A binder for this site on RelE, a bacterial mRNA interferase, has to meet two kinds of chemistry at once: helices and strands bearing many nonpolar side chains, and an N-terminal loop rich in charged and polar ones. The binder here is a nanobody of 118 residues. All structures and changes in binding are computed predictions, and none is confirmed by measurement.

Target sequence: MTSSRKPAEPTEYALEFNAQALKEWGKLGSTIQLQFARKLKERLENPRVEADKLRDMPNCYKIKLRSIGYRLVYEVIDSRLVVTVIAVGKRERSKVYGRAANRL

Starting nanobody: QVQLVESGGGMVQPGGSLRLSCAASGFAFMLYHMSWVRRAPGKGPEWVSTIYWDDGSTNYADSVKGRFTISRDNAKNTLYLQMNSLKPEDTALYYCAAHSGRGGPDHWGQGTQVTVSS

This is the structural model for those sequences.
């Protein structure tokens, strides 16, 4: 039984990780993971942030940690109410976006 | 593959203590609210406690407040339940559960048996 004592759950979307993205996530340092976690929490409440939509990857969006050059790419799947992390890593000439595109 | 594996259950006399663990793998544990849920013989599931991933705050069912303490270690991907002052009414199969969004848990363990008998 799930608790009914969680009024105002922060998100309607569940979070999933692509298997390769989960491996990439595990390689991040704990400080980087925490920064992405806080931003992901915000995105799970309203995941379609137009300013961060990826042009050539339908329903995909980015989260940037600008000061340290890390990127995370996720896909929004409205039919399942899921946000799936597709790729995460340090920006190296857009390699993270190429990996995400290949995993769709 | 997602796994949640509970351990630490056993038989204990009333007033005793047990510490349950739940080892998680196959998902980003730190991004999940984690709960303990128990199922006593012949009864449906009963929520016990939740620890929230974002601020680490905790909440407990009235029946266990002051006796049970939930905690987590994100570095070890492990959830804990310290159970003190155990009562026969605490006898149940204890499950850990992981929640990423609204609604019910995304993942469940298989449970560990706790038996409190005089």
């Amino acid at each position: 039984m799930t608790s009914s004592r969680k009024p105002a759950e922060p998100t309607e979307y569940a979070l999933e990780f692509n298997a390769q993205a989960l491996k990439e996530w595990g390689k991040l340092g704990s400080t980087i993971q925490l920064q992405f976690a806080r931003k992901l929490k915000e995105r799970l409440e309203n995941p379609r942030v137009e300013a961060d939509k990826l042009r050539d990857m339908p329903n995909c969006y980015k989260i940037k940690l600008r000061s340290i050059g890390y990127r995370l790419v996720y896909e929004v799947i409205d039919s399942r109410l899921v946000v799936t992390v597709i790729a995460v890593g340090k920006r190296e000439r857009s390699k993270v976006y190429g990996r995400a595109a290949n995993r769709l | 593959q997602v796994q949640l594996v509970e351990s630490g259950g056993g038989m204990v006399q009333p007033g005793g203590s047990l510490r349950l663990s739940c080892a998680a793998s196959g998902f980003a544990f730190m991004l999940y609210h984690m709960s303990w849920v128990r199922r006593a013989p012949g009864k449906g599931p009963e929520w016990v406690s939740t620890i929230y991933w974002d601020d680490g705050s905790t909440n407990y069912a009235d029946s266990v407040k002051g006796r049970f303490t939930i905690s987590r270690d994100n570095a070890k991907n492990t959830l804990y339940l310290q159970m003190n002052s155990l009562k026969p009414e605490d006898t149940a199969l204890y499950y850990c559960a992981a929640h990423s969004g609204r609604g019910g848990p995304d993942h469940w363990g298989q449970g560990t048996q706790v038996t409190v008998s005089s």

Numbering is sequential along each chain, not by an antibody scheme. Each variant is made from, and compared with, the best design so far, called the working design.

With serine in place of Leu31 in CDR1 and lysine in place of Gly101 in CDR3, the nanobody is predicted to rank far below the starting design. Leu31 rests against target Leu15, Phe17, Trp25 and Ala37, while Gly101 only grazes target Thr11, Tyr13 and Ala14. The variant has no reliable pose. Lost hydrophobic contact and crowding by lysine are both plausible causes.

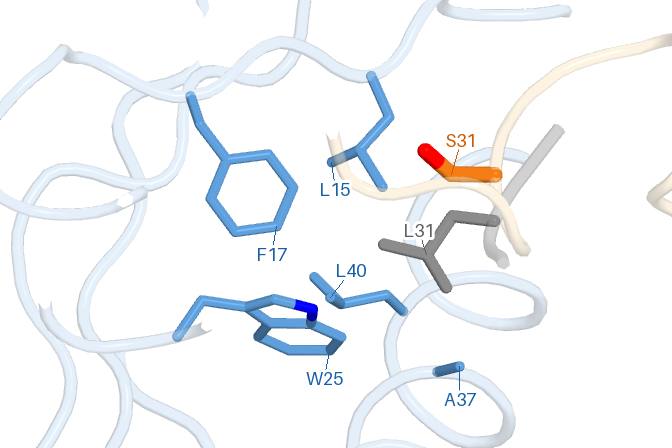
Serine (orange) in place of Leu31 (gray), with target Leu15, Phe17, Trp25 and Ala37 in blue. Only one of the repeated predictions is pictured each time, with dashes for its possible hydrogen bonds; some don't hold up in repeat predictions, and the text doesn't count them.

For serine in place of Gly101 and asparagine in place of Arg102, both in CDR3, the prediction in a word is worse. Arg102 lies against target Thr11 and Glu12, with a backbone-to-backbone hydrogen bond to the first and a salt bridge to the second. Asparagine cannot keep that salt bridge, but the variant's placement is uncertain and either mutation could be responsible.

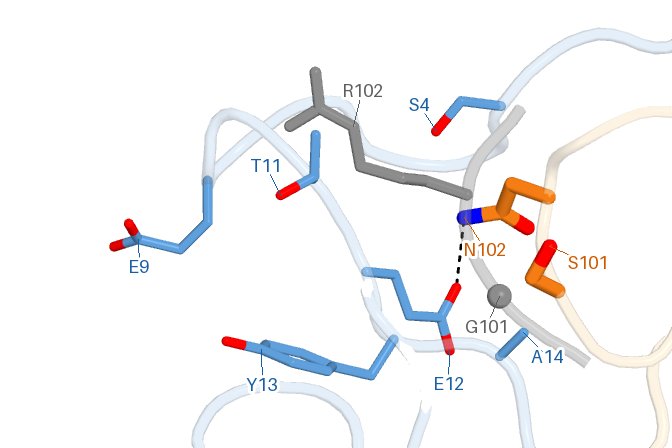
Asparagine in place of Arg102 and serine in place of Gly101, with target Thr11, Glu12, Tyr13 and Ala14.

The predicted call on glutamate in place of Asp54, in CDR2, is no appreciable change, and aspartate stays. Both acids contact target Lys41. The longer one also approaches the like charge of target Glu45, which may offset any benefit of its reach.

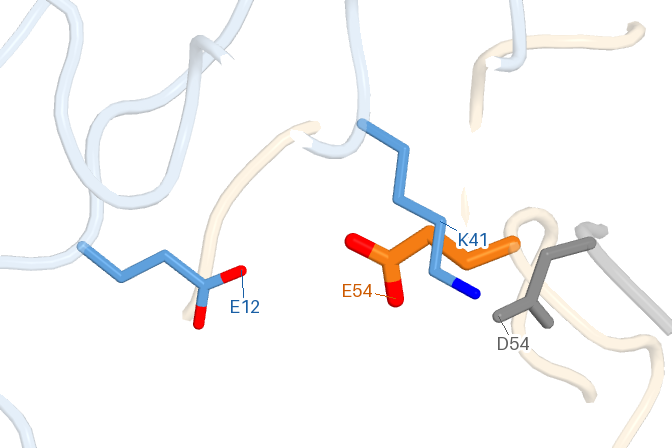
Glutamate in place of Asp54, with target Glu12 and Lys41.

In silico, arginine in place of Ser100, in CDR3, should sharply lower affinity. Serine sits against target Leu15 and hydrogen-bonds to its backbone. No dependable pose emerges with arginine, which may be too large for so close an approach to the strand.

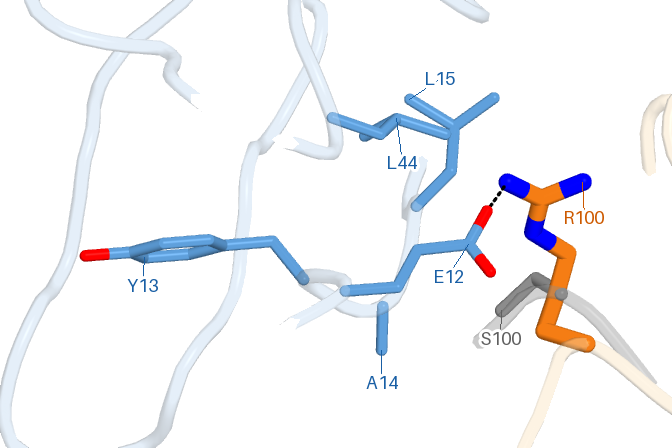
Arginine in place of Ser100, with target Tyr13, Ala14 and Leu15.

With tyrosine in place of Met30, in CDR1, the nanobody is expected to rank far below the working design. Methionine lies against target Trp25 and Gln33. The variant cannot be placed with confidence, perhaps because a rigid ring fits this helical surface less well than a flexible chain.

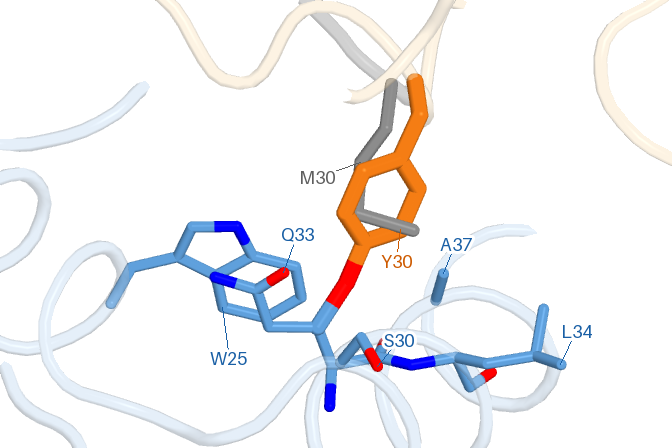
Tyrosine in place of Met30, with target Trp25, Gln33 and Leu34.

Isoleucine in place of Phe27 with tyrosine in place of Ala28, both in CDR1, is modelled as much worse. Phe27 only brushes target Leu22, and Ala28 meets target Phe17. The new pose is unresolved. Tyrosine may crowd the interface, or Phe27 may be needed to support its own loop.

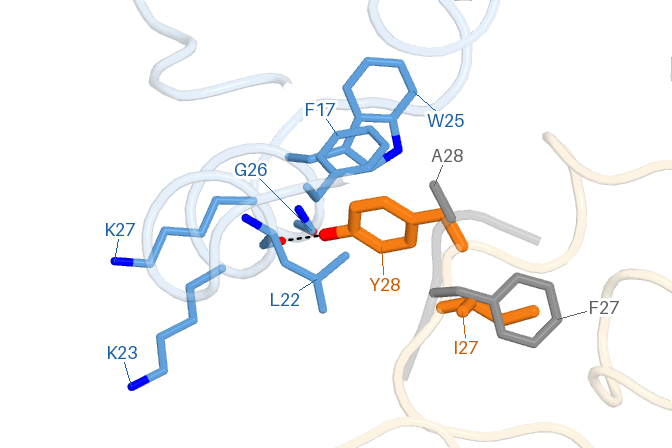
Tyrosine in place of Ala28 and isoleucine in place of Phe27, with target Phe17, Leu22 and Trp25.

For phenylalanine in place of Asp54, the predicted call is enhanced binding, and this variant becomes the working design. The ring keeps the contact with target Lys41 and adds target Thr11, although framework Trp47 loses target Ser3. The position apparently gains more from nonpolar packing, possibly along the lysine's hydrocarbon chain, than from a negative charge.

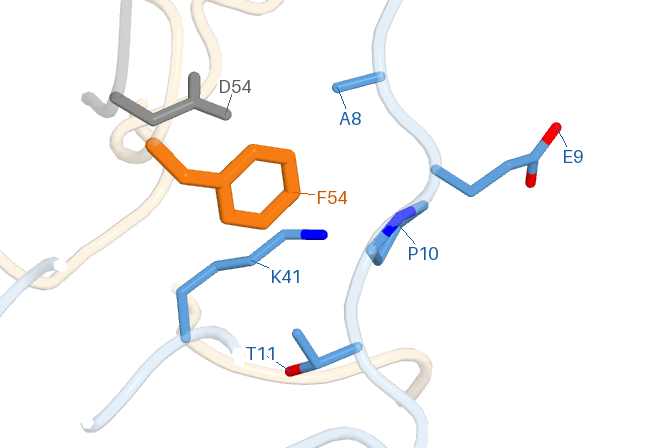
Phenylalanine in place of Asp54, with target Pro10, Thr11 and Lys41.

In silico, phenylalanine in place of Gly103, in CDR3, should lower affinity. Neither residue makes a lasting contact with RelE in this background, so the contacts do not explain the loss.

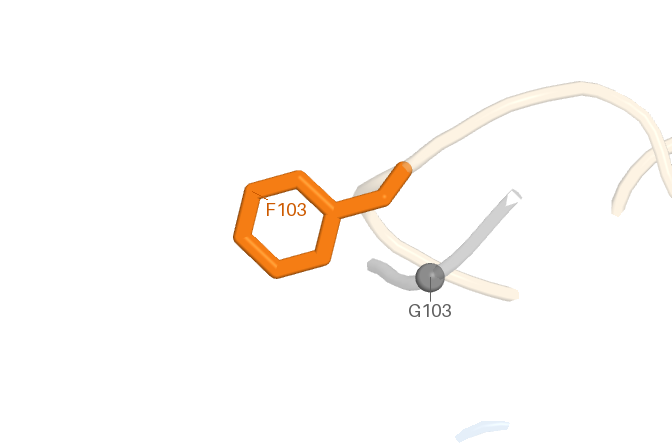
Phenylalanine in place of Gly103, with no target residue near enough to be drawn.

With methionine in place of Asn59, in CDR2, the nanobody is predicted to rank below the working design. Both side chains rest on target Pro7. The more hydrophobic one finds no new partner, and the decline has no evident cause in the contacts.

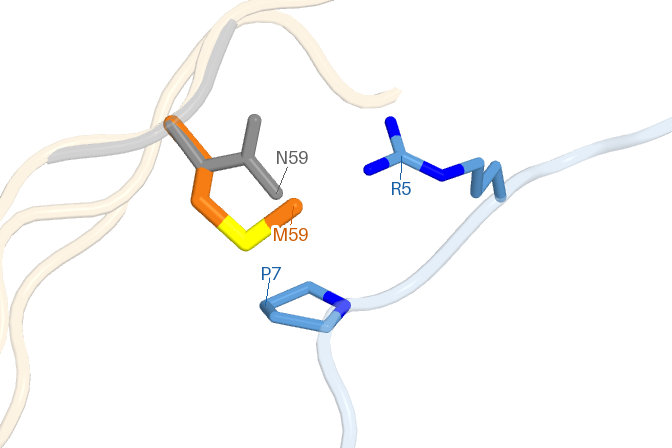
Methionine in place of Asn59, with the old binder laid onto the new pose beside target Arg5 and Pro7.

In a word, the prediction for tryptophan in place of Tyr52, in CDR2, is worse. Tyrosine contacts target Pro7 and Ala8. Tryptophan keeps both and adds target Lys6, but the pose shifts, suggesting that room for the larger ring comes at a cost to the overall fit.

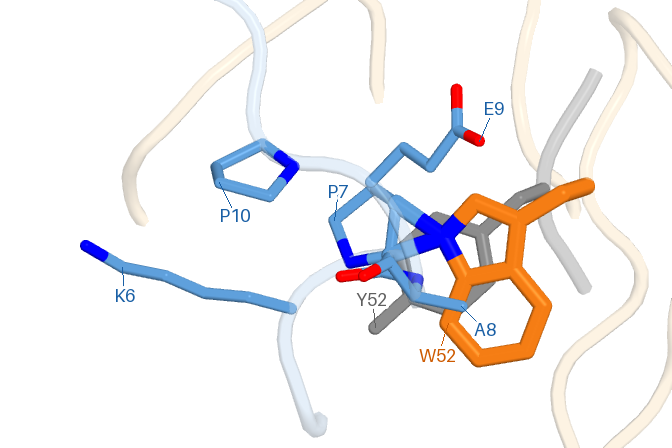
Tryptophan in place of Tyr52, with target Lys6, Pro7 and Ala8.

The predicted call on asparagine in place of Ser57, in CDR2, together with glycine in place of Arg102 is reduced binding. Position 57 has no persistent target contact in either form. Glycine gives up the backbone hydrogen bond to target Thr11 and the packing against target Thr11 and Glu12, merely skimming that loop, while framework Pro45 picks up target Met1. Losing arginine is the likelier cause, though it is not tested alone.

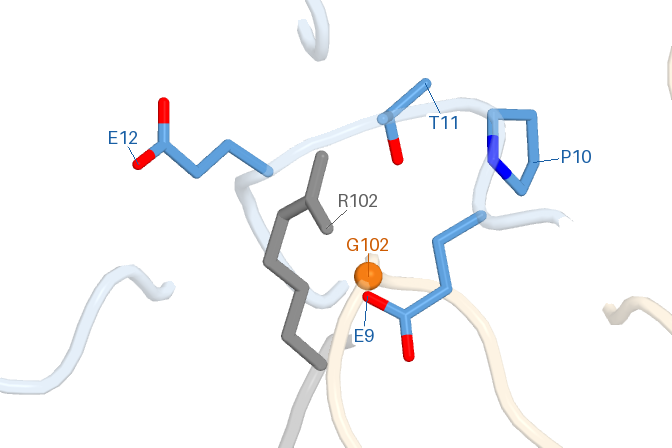
Glycine in place of Arg102, with target Glu9, Pro10, Thr11 and Glu12.

In silico, arginine in place of Pro105, in CDR3, should greatly raise affinity, and the mutation is carried forward. Neither residue steadily touches RelE, but contacts appear elsewhere: Phe54 reaches target Glu12, Ser100 meets target Ala14, and Arg102 forms a backbone-to-backbone hydrogen bond with target Glu12. Removing proline's constraint may let CDR3 settle more closely against the target.

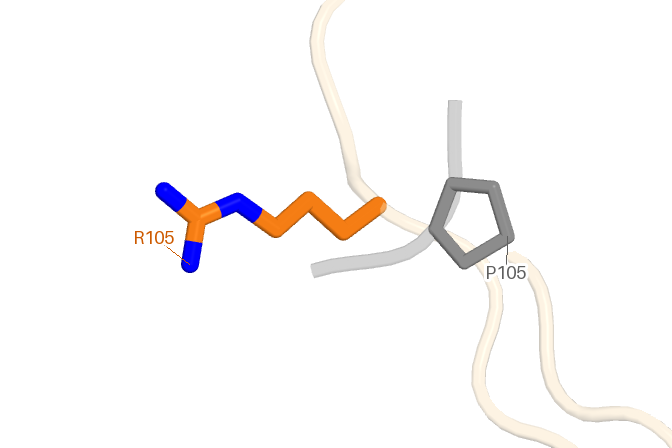
Arginine in place of Pro105, with no target residue near enough to be drawn.

With serine in place of His33, in CDR1, and phenylalanine in place of Gly103, the nanobody is predicted to rank above the working design and replaces it. Position 33 trades a hydrogen bond to target Glu12 for one to target Glu9. Gly103 by now grazes target Ala14, Arg80, Leu81 and Val82, and phenylalanine makes firmer contact with target Glu12 and Leu81. Elsewhere, Tyr52 gains target Pro10, and His99 gains target Lys6 and Glu9. Binder Trp53, Phe54 and Arg102 lose packing against target Leu44, Glu12 and Pro10, respectively.

Phenylalanine at 103 was unfavorable earlier, so its value may depend on Arg105, Ser33 or both. Neither mutation in this pair can be credited alone.

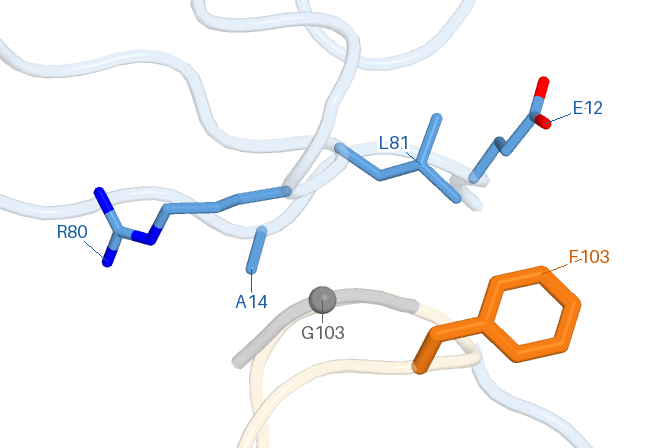
Phenylalanine in place of Gly103, with target Glu12, Ala14, Arg80 and Leu81.

For valine in place of Phe103, the one-word prediction is worse. Valine scarcely reaches target Glu12 and Leu81, and a contact gained between Tyr52 and target Pro7 does not compensate. The ring's greater reach appears to matter in this background.

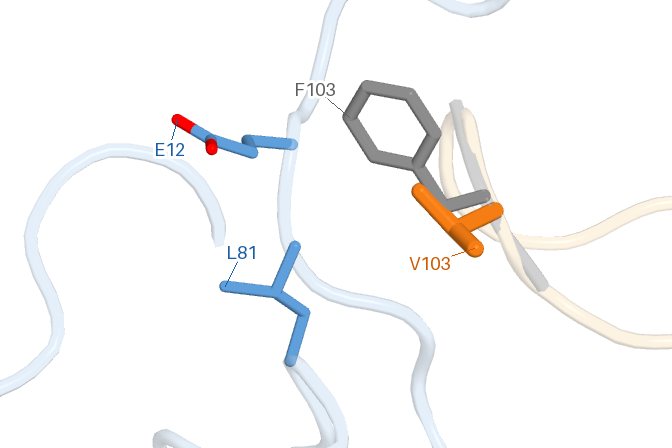
Valine in place of Phe103, with target Glu12 and Leu81.

For arginine in place of Ser100, now in the current working design, the predicted call is greatly reduced binding. Arginine forms a salt bridge with target Glu16, but forfeits serine's contact with target Ala14 and its hydrogen bond to the backbone of target Leu15. Ser33 also loses its bond to target Glu9, and Tyr52 loses both its bond to the target Pro7 backbone and its contact with target Pro10. A new charge pair seems a poor exchange for this network.

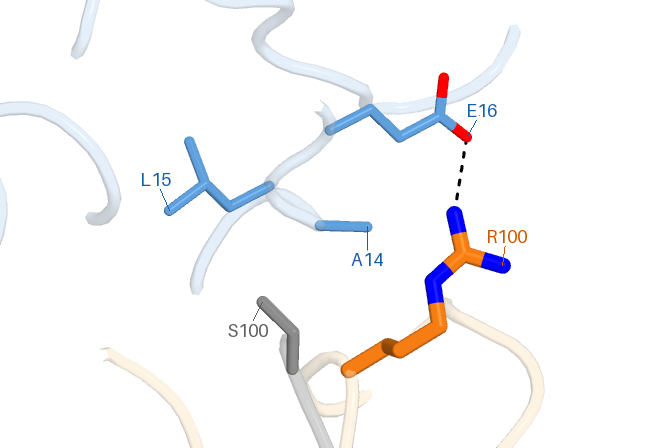
Arginine in place of Ser100, with target Ala14, Leu15 and Glu16.

In silico, tryptophan in place of Phe54 with leucine in place of Gly101 should lower affinity steeply. Phe54 rests on target Pro10 and Lys41, while Gly101 lightly touches target Glu9 and Thr11 through Ala14. The variant yields no trustworthy pose. Either larger side chain may crowd the interface, and their effects cannot be separated.

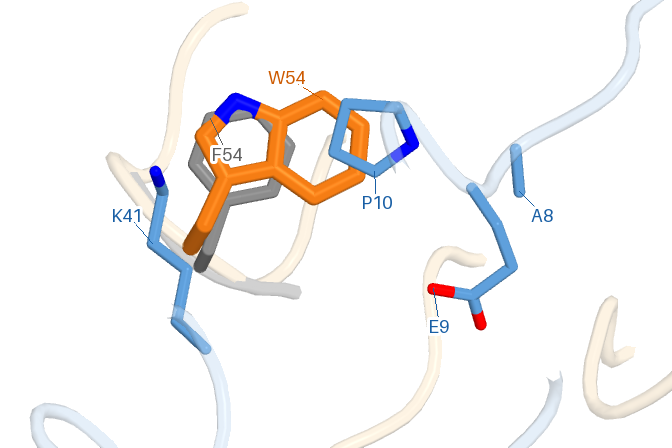
Tryptophan in place of Phe54, with target Ala8, Glu9, Pro10 and Lys41.

The best design overall carries serine in place of His33, phenylalanine in place of both Asp54 and Gly103, and arginine in place of Pro105. It is predicted to bind far better than the starting nanobody, and its interface is modelled with confidence.

Final sequence: QVQLVESGGGMVQPGGSLRLSCAASGFAFMLYSMSWVRRAPGKGPEWVSTIYWFDGSTNYADSVKGRFTISRDNAKNTLYLQMNSLKPEDTALYYCAAHSGRFGRDHWGQGTQVTVSS

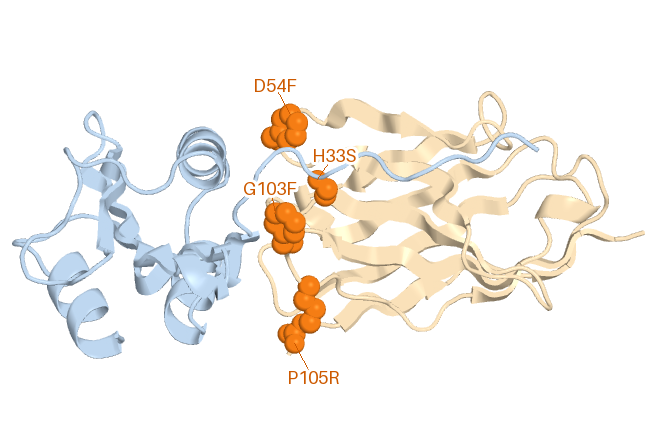
The final complex, with RelE pale blue, the nanobody pale orange and the side chains that differ from the start as orange spheres.

On the nonpolar face around target Leu15, Phe17, Trp25 and Ala37, the predictions favor small or flexible hydrophobic side chains, as in binder Ala28, Met30 and Leu31. Along the strand, they favor hydrogen bonds to the target Leu15 backbone from Tyr32 and a compact Ser100. Aromatic rings suit the neighboring surfaces, with Trp53 and Phe54 against target Lys41, and Phe103 against target Glu12 and Leu81 when Ser33 and Arg105 are present. The target's N-terminal loop takes hydrogen bonds from binder Ser33, Tyr52 and Arg102, and packing from binder Trp47, Asn59 and His99. At binder position 105, arginine is strongly preferred to proline, apparently through an indirect effect.

The predictions disfavor tyrosine at binder position 30, tryptophan at 52, methionine at 59, arginine at 100 and valine at 103. They also suggest keeping Phe27, Ala28, Leu31, Gly101 and Arg102, although that evidence comes only from paired mutations.